Mutating a nanobody against a Rhizobium nodulation protein

The target is a nodulation protein from Rhizobium, or possibly one domain of it: MARSNRREAGRRRLAMRLPQMRKLIMAACDPLQLELFEAYQMAVEARDAVQRQRCNPNLVREYDETCFEIEQHVIRAIREPAFA

The starting binder is a nanobody, numbered sequentially along the chain and not by an antibody scheme: QVQLQESGGGLVQPGSSLRLSCAASGFAFPVYSMHWVRQAPGKGPEWVSSISSNGDTTNYATSVKGRFSISRDNPSKTLYLQMNSLRPEDSAVYYCAAGLTNGPYDFLDLYDYRGQGTQVTVSS

The two are predicted to dock like this:
Amino acid sequence: MARSNRREAGRRRLAMRLPQMRKLIMAACDPLQLELFEAYQMAVEARDAVQRQRCNPNLVREYDETCFEIEQHVIRAIREPAFA
Amino acid sequence: QVQLQESGGGLVQPGSSLRLSCAASGFAFPVYSMHWVRQAPGKGPEWVSSISSNGDTTNYATSVKGRFSISRDNPSKTLYLQMNSLRPEDSAVYYCAAGLTNGPYDFLDLYDYRGQGTQVTVSS
Repeated sequence: MARSNRREAGRRRLAMRLPQMRKLIMAACDPLQLELFEAYQMAVEARDAVQRQRCNPNLVREYDETCFEIEQHVIRAIREPAFA
Repeated sequence: QVQLQESGGGLVQPGSSLRLSCAASGFAFPVYSMHWVRQAPGKGPEWVSSISSNGDTTNYATSVKGRFSISRDNPSKTLYLQMNSLRPEDSAVYYCAAGLTNGPYDFLDLYDYRGQGTQVTVSS
């Protein structure tokens, strides 16, 4: 999947996951938010791939924790646009 | 474009210290676990150390534990490796690498991003 396609897939997943932030997620265009959307999609894809193998539940849990962490970074970035 | 740029390598004597840096850009550095992997001539890659995204969990290969210290600074998107009590067997190209989990990996293809490396040579 191309980087731009992953960014938009991640945006859509996060908007569904965080409905209170949906409008802001769909409107976000700053580089940090776009990088977070891409990372989210990559984490979801990796988790799903490991889950399908049914051989490493600890790794699935690590990816779930990463997905949750990215969600929190998205919430913070929306509330406090990071331009340092 | 994603970039990982290592620096701080060099030629030193046994027992010396070096501090490696890795500057990151183009990806969400604060959500990635970061790793150091080294490769000596004629050998396969060897995982050295990892640090979780928030810095709370660090791991070390047995061969470097107690001598090396990994750290990161998320605001500056920089990863560090402090290498003390260097030995000739530590001579290698050192790569920084980014992954979405903090587990040790023996295979470089398990990392999402990797730099070009910095040479460390320890010889008398």

All the structures and binding outcomes described here are computed predictions, not measurements.

What happens with T101W, which puts a tryptophan in the binder's CDR3 loop where a threonine rests against target residues L59, E62 and Y63? The modelled interface deteriorates relative to the start, and the variant cannot be placed on the target with confidence. A likely reason is that the large indole ring needs more room than these residues leave. The starting sequence remains the working design, on which the next mutation is made.

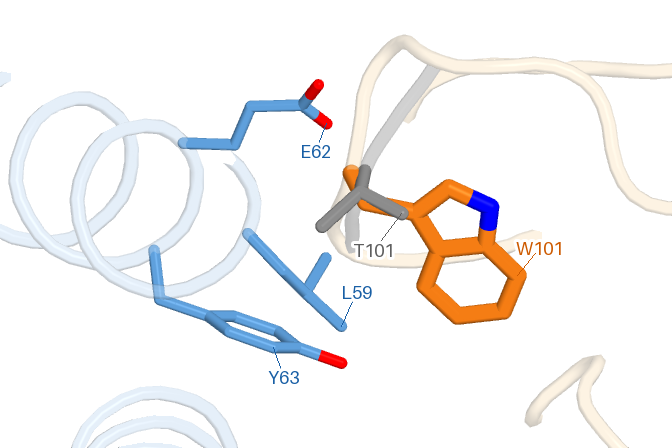
T101W is shown beside target residues L59, E62 and Y63, with the old side chain in gray, the new one in orange and the target's residues in blue. These views use one predicted model apiece and draw its polar contacts as dashes; the text follows the consensus of the predictions, so the two can differ.

How does the binder take P30Q, a glutamine for the CDR1 proline that just grazes the target's E69 and H73? The mutation is expected to hurt, so the proline stays. No reliable arrangement of the complex emerges, and such faint contacts hardly explain the loss. Proline restricts the backbone, so it may matter more for holding CDR1 in shape than for anything it touches.

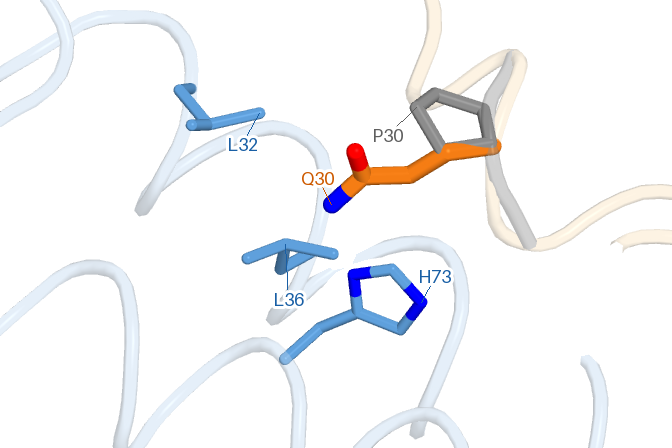
P30Q, laid onto the earlier design's pose, is shown with target residues L32, L36 and H73.

What about T101I, which sets isoleucine in the threonine's place against the target's L59, E62 and Y63? Again the modelled interface deteriorates, leaving the binder's position uncertain, and the mutation is dropped. Isoleucine branches close to the backbone just as threonine does, but it reaches one carbon further. Even that much extra length may be more than the site accepts.

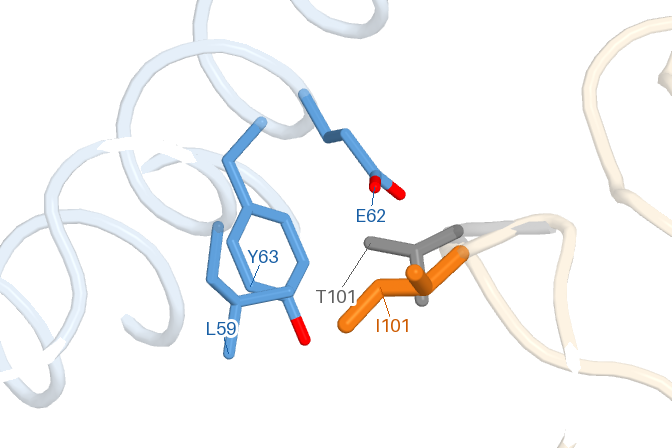
T101I is overlaid on the earlier design's pose beside target residues L59, E62 and Y63.

The same threonine lies by the target's acidic E62 as well as L59 and Y63, so what does a positive charge do in T101K? This step is expected to hurt too, and the threonine is kept. With no dependable pose, there is no evidence for a salt bridge. Lysine is probably too long for the space, and its charge would be costly to bury beside a leucine and a tyrosine.

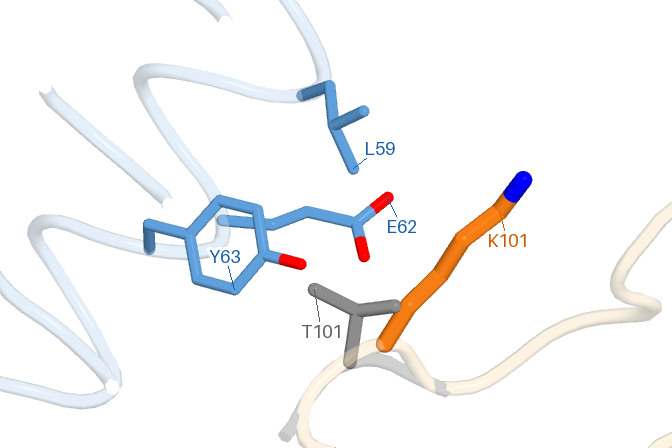
T101K is overlaid on the earlier design's pose, with target residues L59, E62 and Y63.

In CDR1, what follows from Y32F, which removes the hydroxyl from a tyrosine that only brushes the target's A39 and M42? The modelled interface improves greatly, and Y32F enters the working design. The phenylalanine now sits firmly against M42. Alanine and methionine offer a largely nonpolar surface, so a plain aromatic ring can presumably settle there without the cost of stripping water from a hydroxyl.

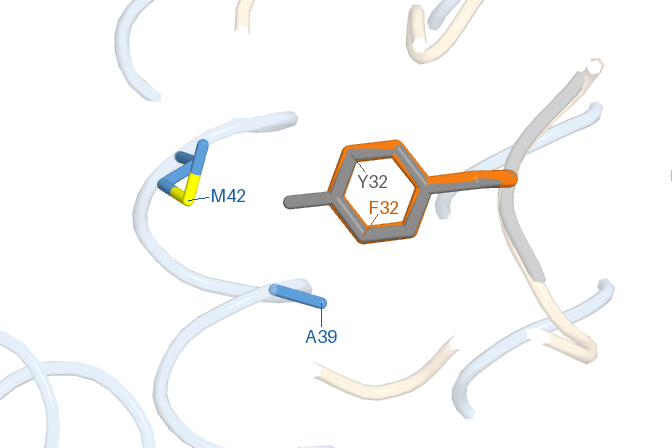
Y32F is shown with target residues A39 and M42.

The binder's Y113, in CDR3, also leans on the target's M42, so how does Y113L fare? The modelled interface deteriorates sharply, and the tyrosine is retained. The leucine makes no lasting contact, and its neighbours rearrange. Binder F32 moves from M42 to the target's A39, binder D112 loses M42, and binder L100 loses its side-chain contact with the target's T66. Binder Y111 reaches M42 but apparently cannot compensate. The ring at 113 seems to help organize this whole patch.

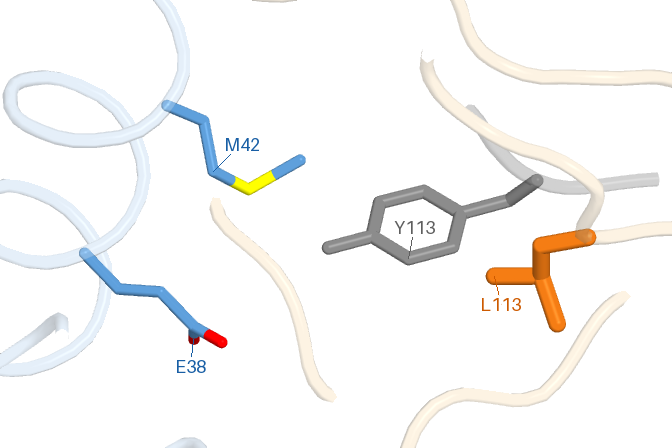
Y113L is shown with target residues E38 and M42.

What does T101P do, placing proline where the binder's threonine meets the target's L59, E62 and Y63? It is expected to hurt badly and is set aside, with no trustworthy pose to inspect. Proline is compact, so bulk is an unlikely cause. More probably its ring, which limits backbone rotation and removes the amide hydrogen, conflicts with the shape CDR3 takes here.

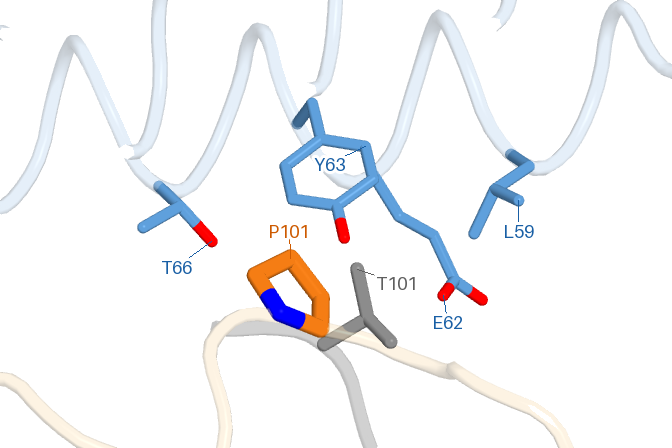
T101P is shown among target residues L59, E62, Y63 and T66.

How does the design respond to F27V, which shrinks a CDR1 phenylalanine that has only a glancing contact with the target's E35? The modelled interface deteriorates severely and the binder has no clear placement, so F27 stays. Its target contact does not account for this. In many antibody domains an aromatic residue here tucks inward and supports CDR1, and valine may be too small to do so.

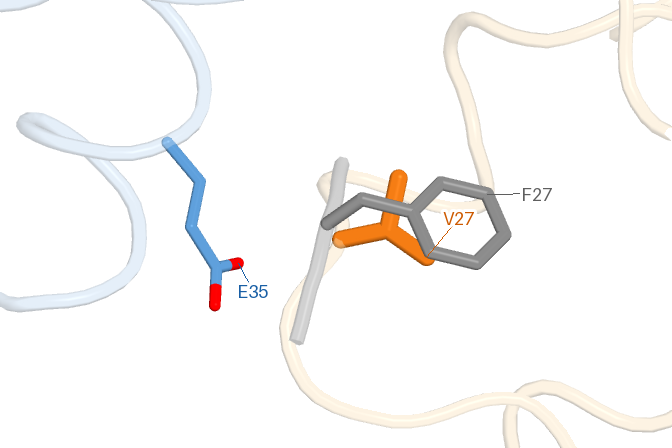
F27V is shown next to target residue E35.

Over in CDR2, what comes of D56G, a glycine for an aspartate that has no consistent contact with the target? The modelled interface improves, and D56G joins Y32F in the working design. The glycine makes no regular contact either, but binder F32 now rests on the target's A39 as well as M42. The benefit looks indirect. Glycine may ease a turn in the loop, or losing a negative charge may suit this acidic face of the target, but the contacts do not settle the matter.

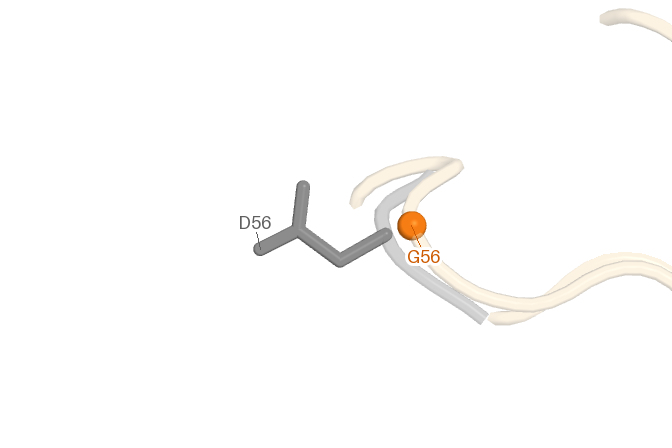
D56G is shown on the binder, with no target residue near enough to be drawn.

What is the effect of G26W, which gives a tryptophan side chain to the CDR1 position whose backbone hydrogen-bonds to the target's R3? This mutation is expected to hurt a great deal and is not kept. The tryptophan lies against the target's E35, while binder F27 gains contact with the target's P31 and L32 and a backbone hydrogen bond to E35. However, the bond to R3 disappears, and binder D112 leaves the target's M42. The new contacts seem to come at the price of a better overall fit.

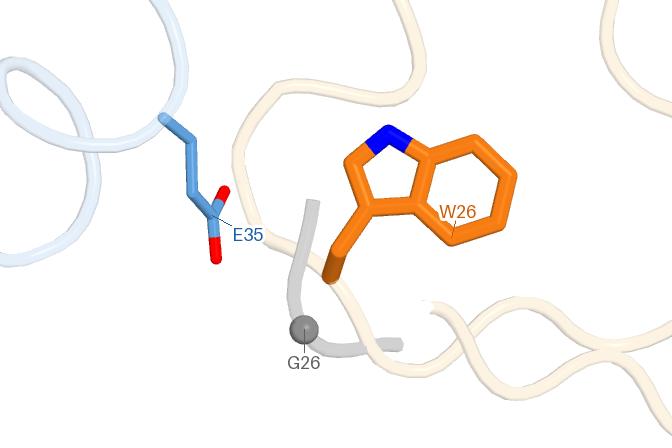
G26W is shown with target residue E35, the old binder being laid onto the new pose.

Binder L100, in CDR3, nestles among the target's M42, A43, Y63 and T66 and hydrogen-bonds to T66 through its backbone, so what does L100V change? The modelled interface deteriorates markedly, no convincing pose remains, and the leucine stays. Valine is also nonpolar, but it is shorter and branches nearer the backbone. It probably cannot reach far enough to fill the space between these helical residues.

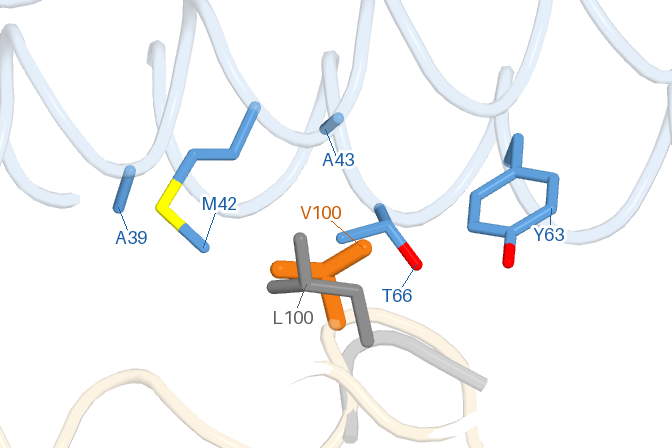
L100V is shown among target residues A39, M42, A43, Y63 and T66.

What if the CDR1 valine that sits against the target's I70 and H73 becomes a tyrosine, in V31Y? The step is expected to hurt substantially, so the working design keeps its valine. The variant's position on the target is unresolved. A plausible reading is that the loop passes close to the helix here, and a long, rigid ring would push the two apart.

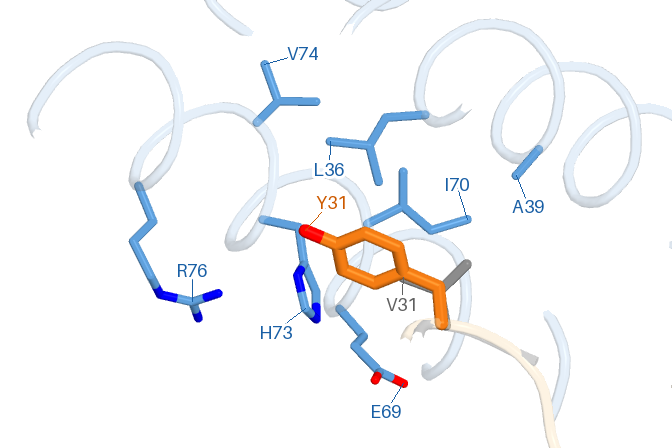
V31Y, laid onto the earlier design's pose, is shown with target residues including L36, A39, E69, I70 and H73.

How does D112W play out, with tryptophan replacing a CDR3 aspartate that lies against the target's M42? The modelled interface deteriorates steeply, with no well-defined complex, and the aspartate is retained. Aromatic rings often pair well with methionine, but binder F32, L100 and Y113 already surround this one. There may be no room for an indole, or the aspartate may help to shape its own loop.

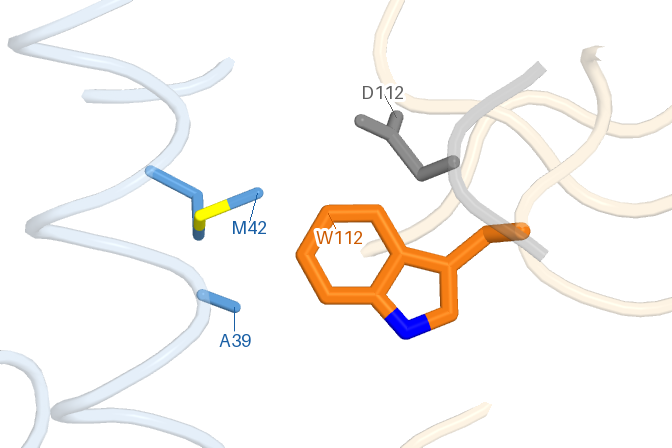
D112W is shown with target residues A39 and M42.

What does A28K bring, putting lysine where a CDR1 alanine touches the target's E35 and L36? It is expected to hurt heavily, and the alanine stays. The binder can no longer be positioned reliably, so any pairing with E35 is conjecture. The alanine's methyl group probably allows a close approach that a long, charged side chain obstructs, even with an opposite charge nearby.

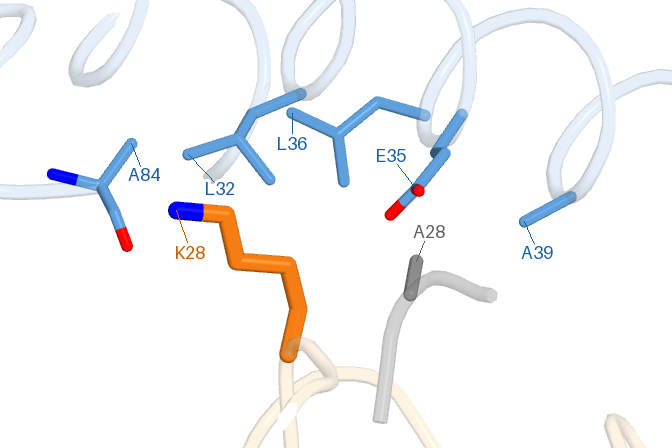
A28K is shown with target residues L32, E35, L36, A39 and A84.

Back at the threonine that contacts the target's L59, E62 and Y63, what results from T101V? The modelled interface is essentially unchanged, and the working design keeps T101. Valine touches the same target residues. It has nearly the shape of threonine, with a methyl in place of the hydroxyl, so the hydroxyl appears dispensable. Taken with tryptophan, isoleucine, lysine and proline, this suggests that the position needs a compact side chain and an ordinary backbone.

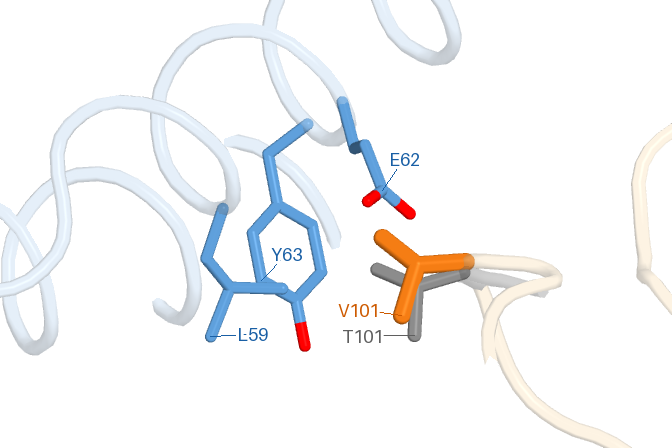
T101V is shown beside target residues L59, E62 and Y63.

What does one added methyl do in G103A, at a CDR3 glycine that skims the target's E62? The mutation is expected to help, and it is carried forward with Y32F and D56G. The alanine makes only light contact with the target's L59 and E62, which explains little by itself. Alanine is less flexible than glycine, so it may also steady the loop in a shape that suits the target.

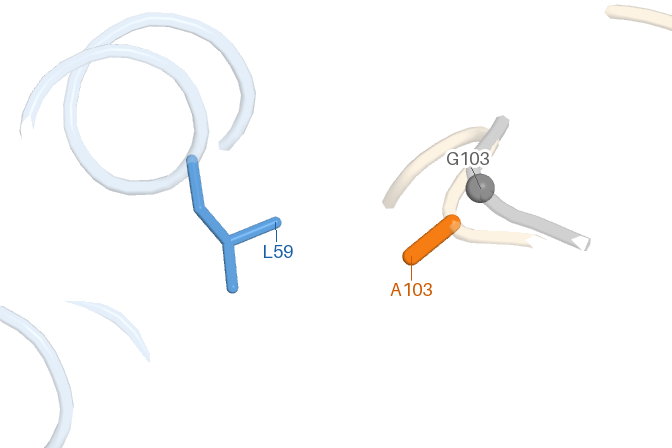
G103A is shown next to target residue L59.

How does L100D turn out, with aspartate replacing the leucine that contacts the target's M42, A43, Y63 and T66? The modelled interface deteriorates drastically, no credible pose is found, and the leucine is kept. Aspartate branches at the same carbon as leucine, but its charge would face mostly nonpolar surroundings. Together with L100V, this implies that the site needs both reach and hydrophobic character.

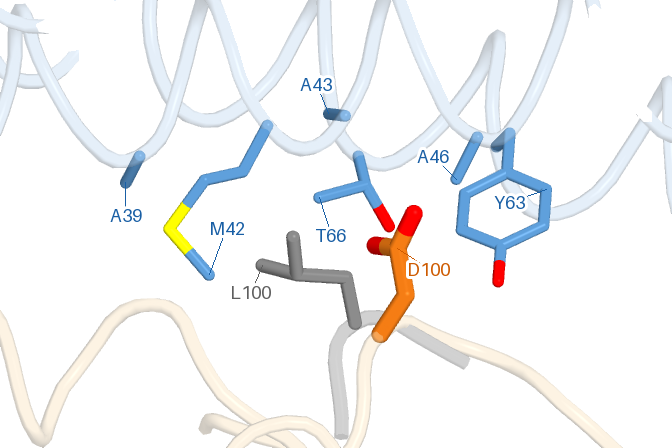
L100D is overlaid on the earlier design's pose among target residues A39, M42, A43, A46, Y63 and T66.

The best design in the series carries Y32F, D56G and G103A, and its confidently modelled interface is greatly improved over the start: QVQLQESGGGLVQPGSSLRLSCAASGFAFPVFSMHWVRQAPGKGPEWVSSISSNGGTTNYATSVKGRFSISRDNPSKTLYLQMNSLRPEDSAVYYCAAGLTNAPYDFLDLYDYRGQGTQVTVSS

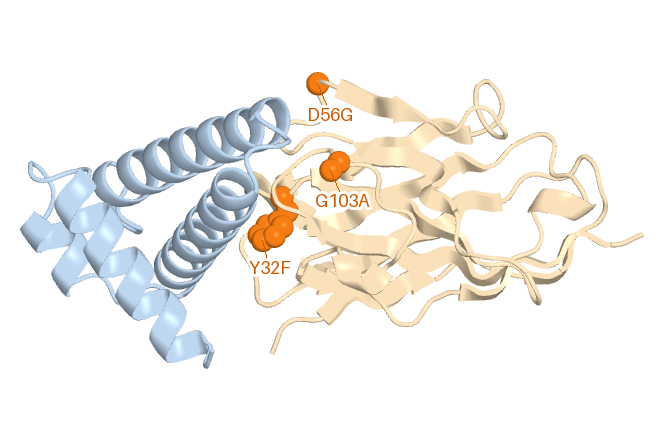
The whole final complex is shown with the target in pale blue, the binder in pale orange and the side chains that differ from the start as orange spheres.

For this helical target, the predictions favor closely fitted, mostly nonpolar contacts. At the centre, binder position 100 wants a leucine reaching to the target's M42, A43, Y63 and T66. Around M42, the preferred binder residues are phenylalanine at 32, tyrosine over leucine at 113, and aspartate over tryptophan at 112. Compact side chains suit the flanks: alanine at 28 against the target's E35 and L36, valine at 31 against its I70 and H73, and threonine or valine at 101 against its L59, E62 and Y63. Hydrogen bonds complete the modelled interface, from binder S53 to the target's E69 and from the backbones of binder G26, L100 and N102 to the target's R3, T66 and E62, respectively.

The predictions also favor binder F27, P30, G56 and A103, which touch the target little or not at all and may act through loop shape. They argue against larger side chains at binder positions 26, 28, 31, 101 and 112, including lysines at 28 and 101 despite the nearby glutamates. They likewise disfavor proline at 101 and a shorter or charged residue at 100.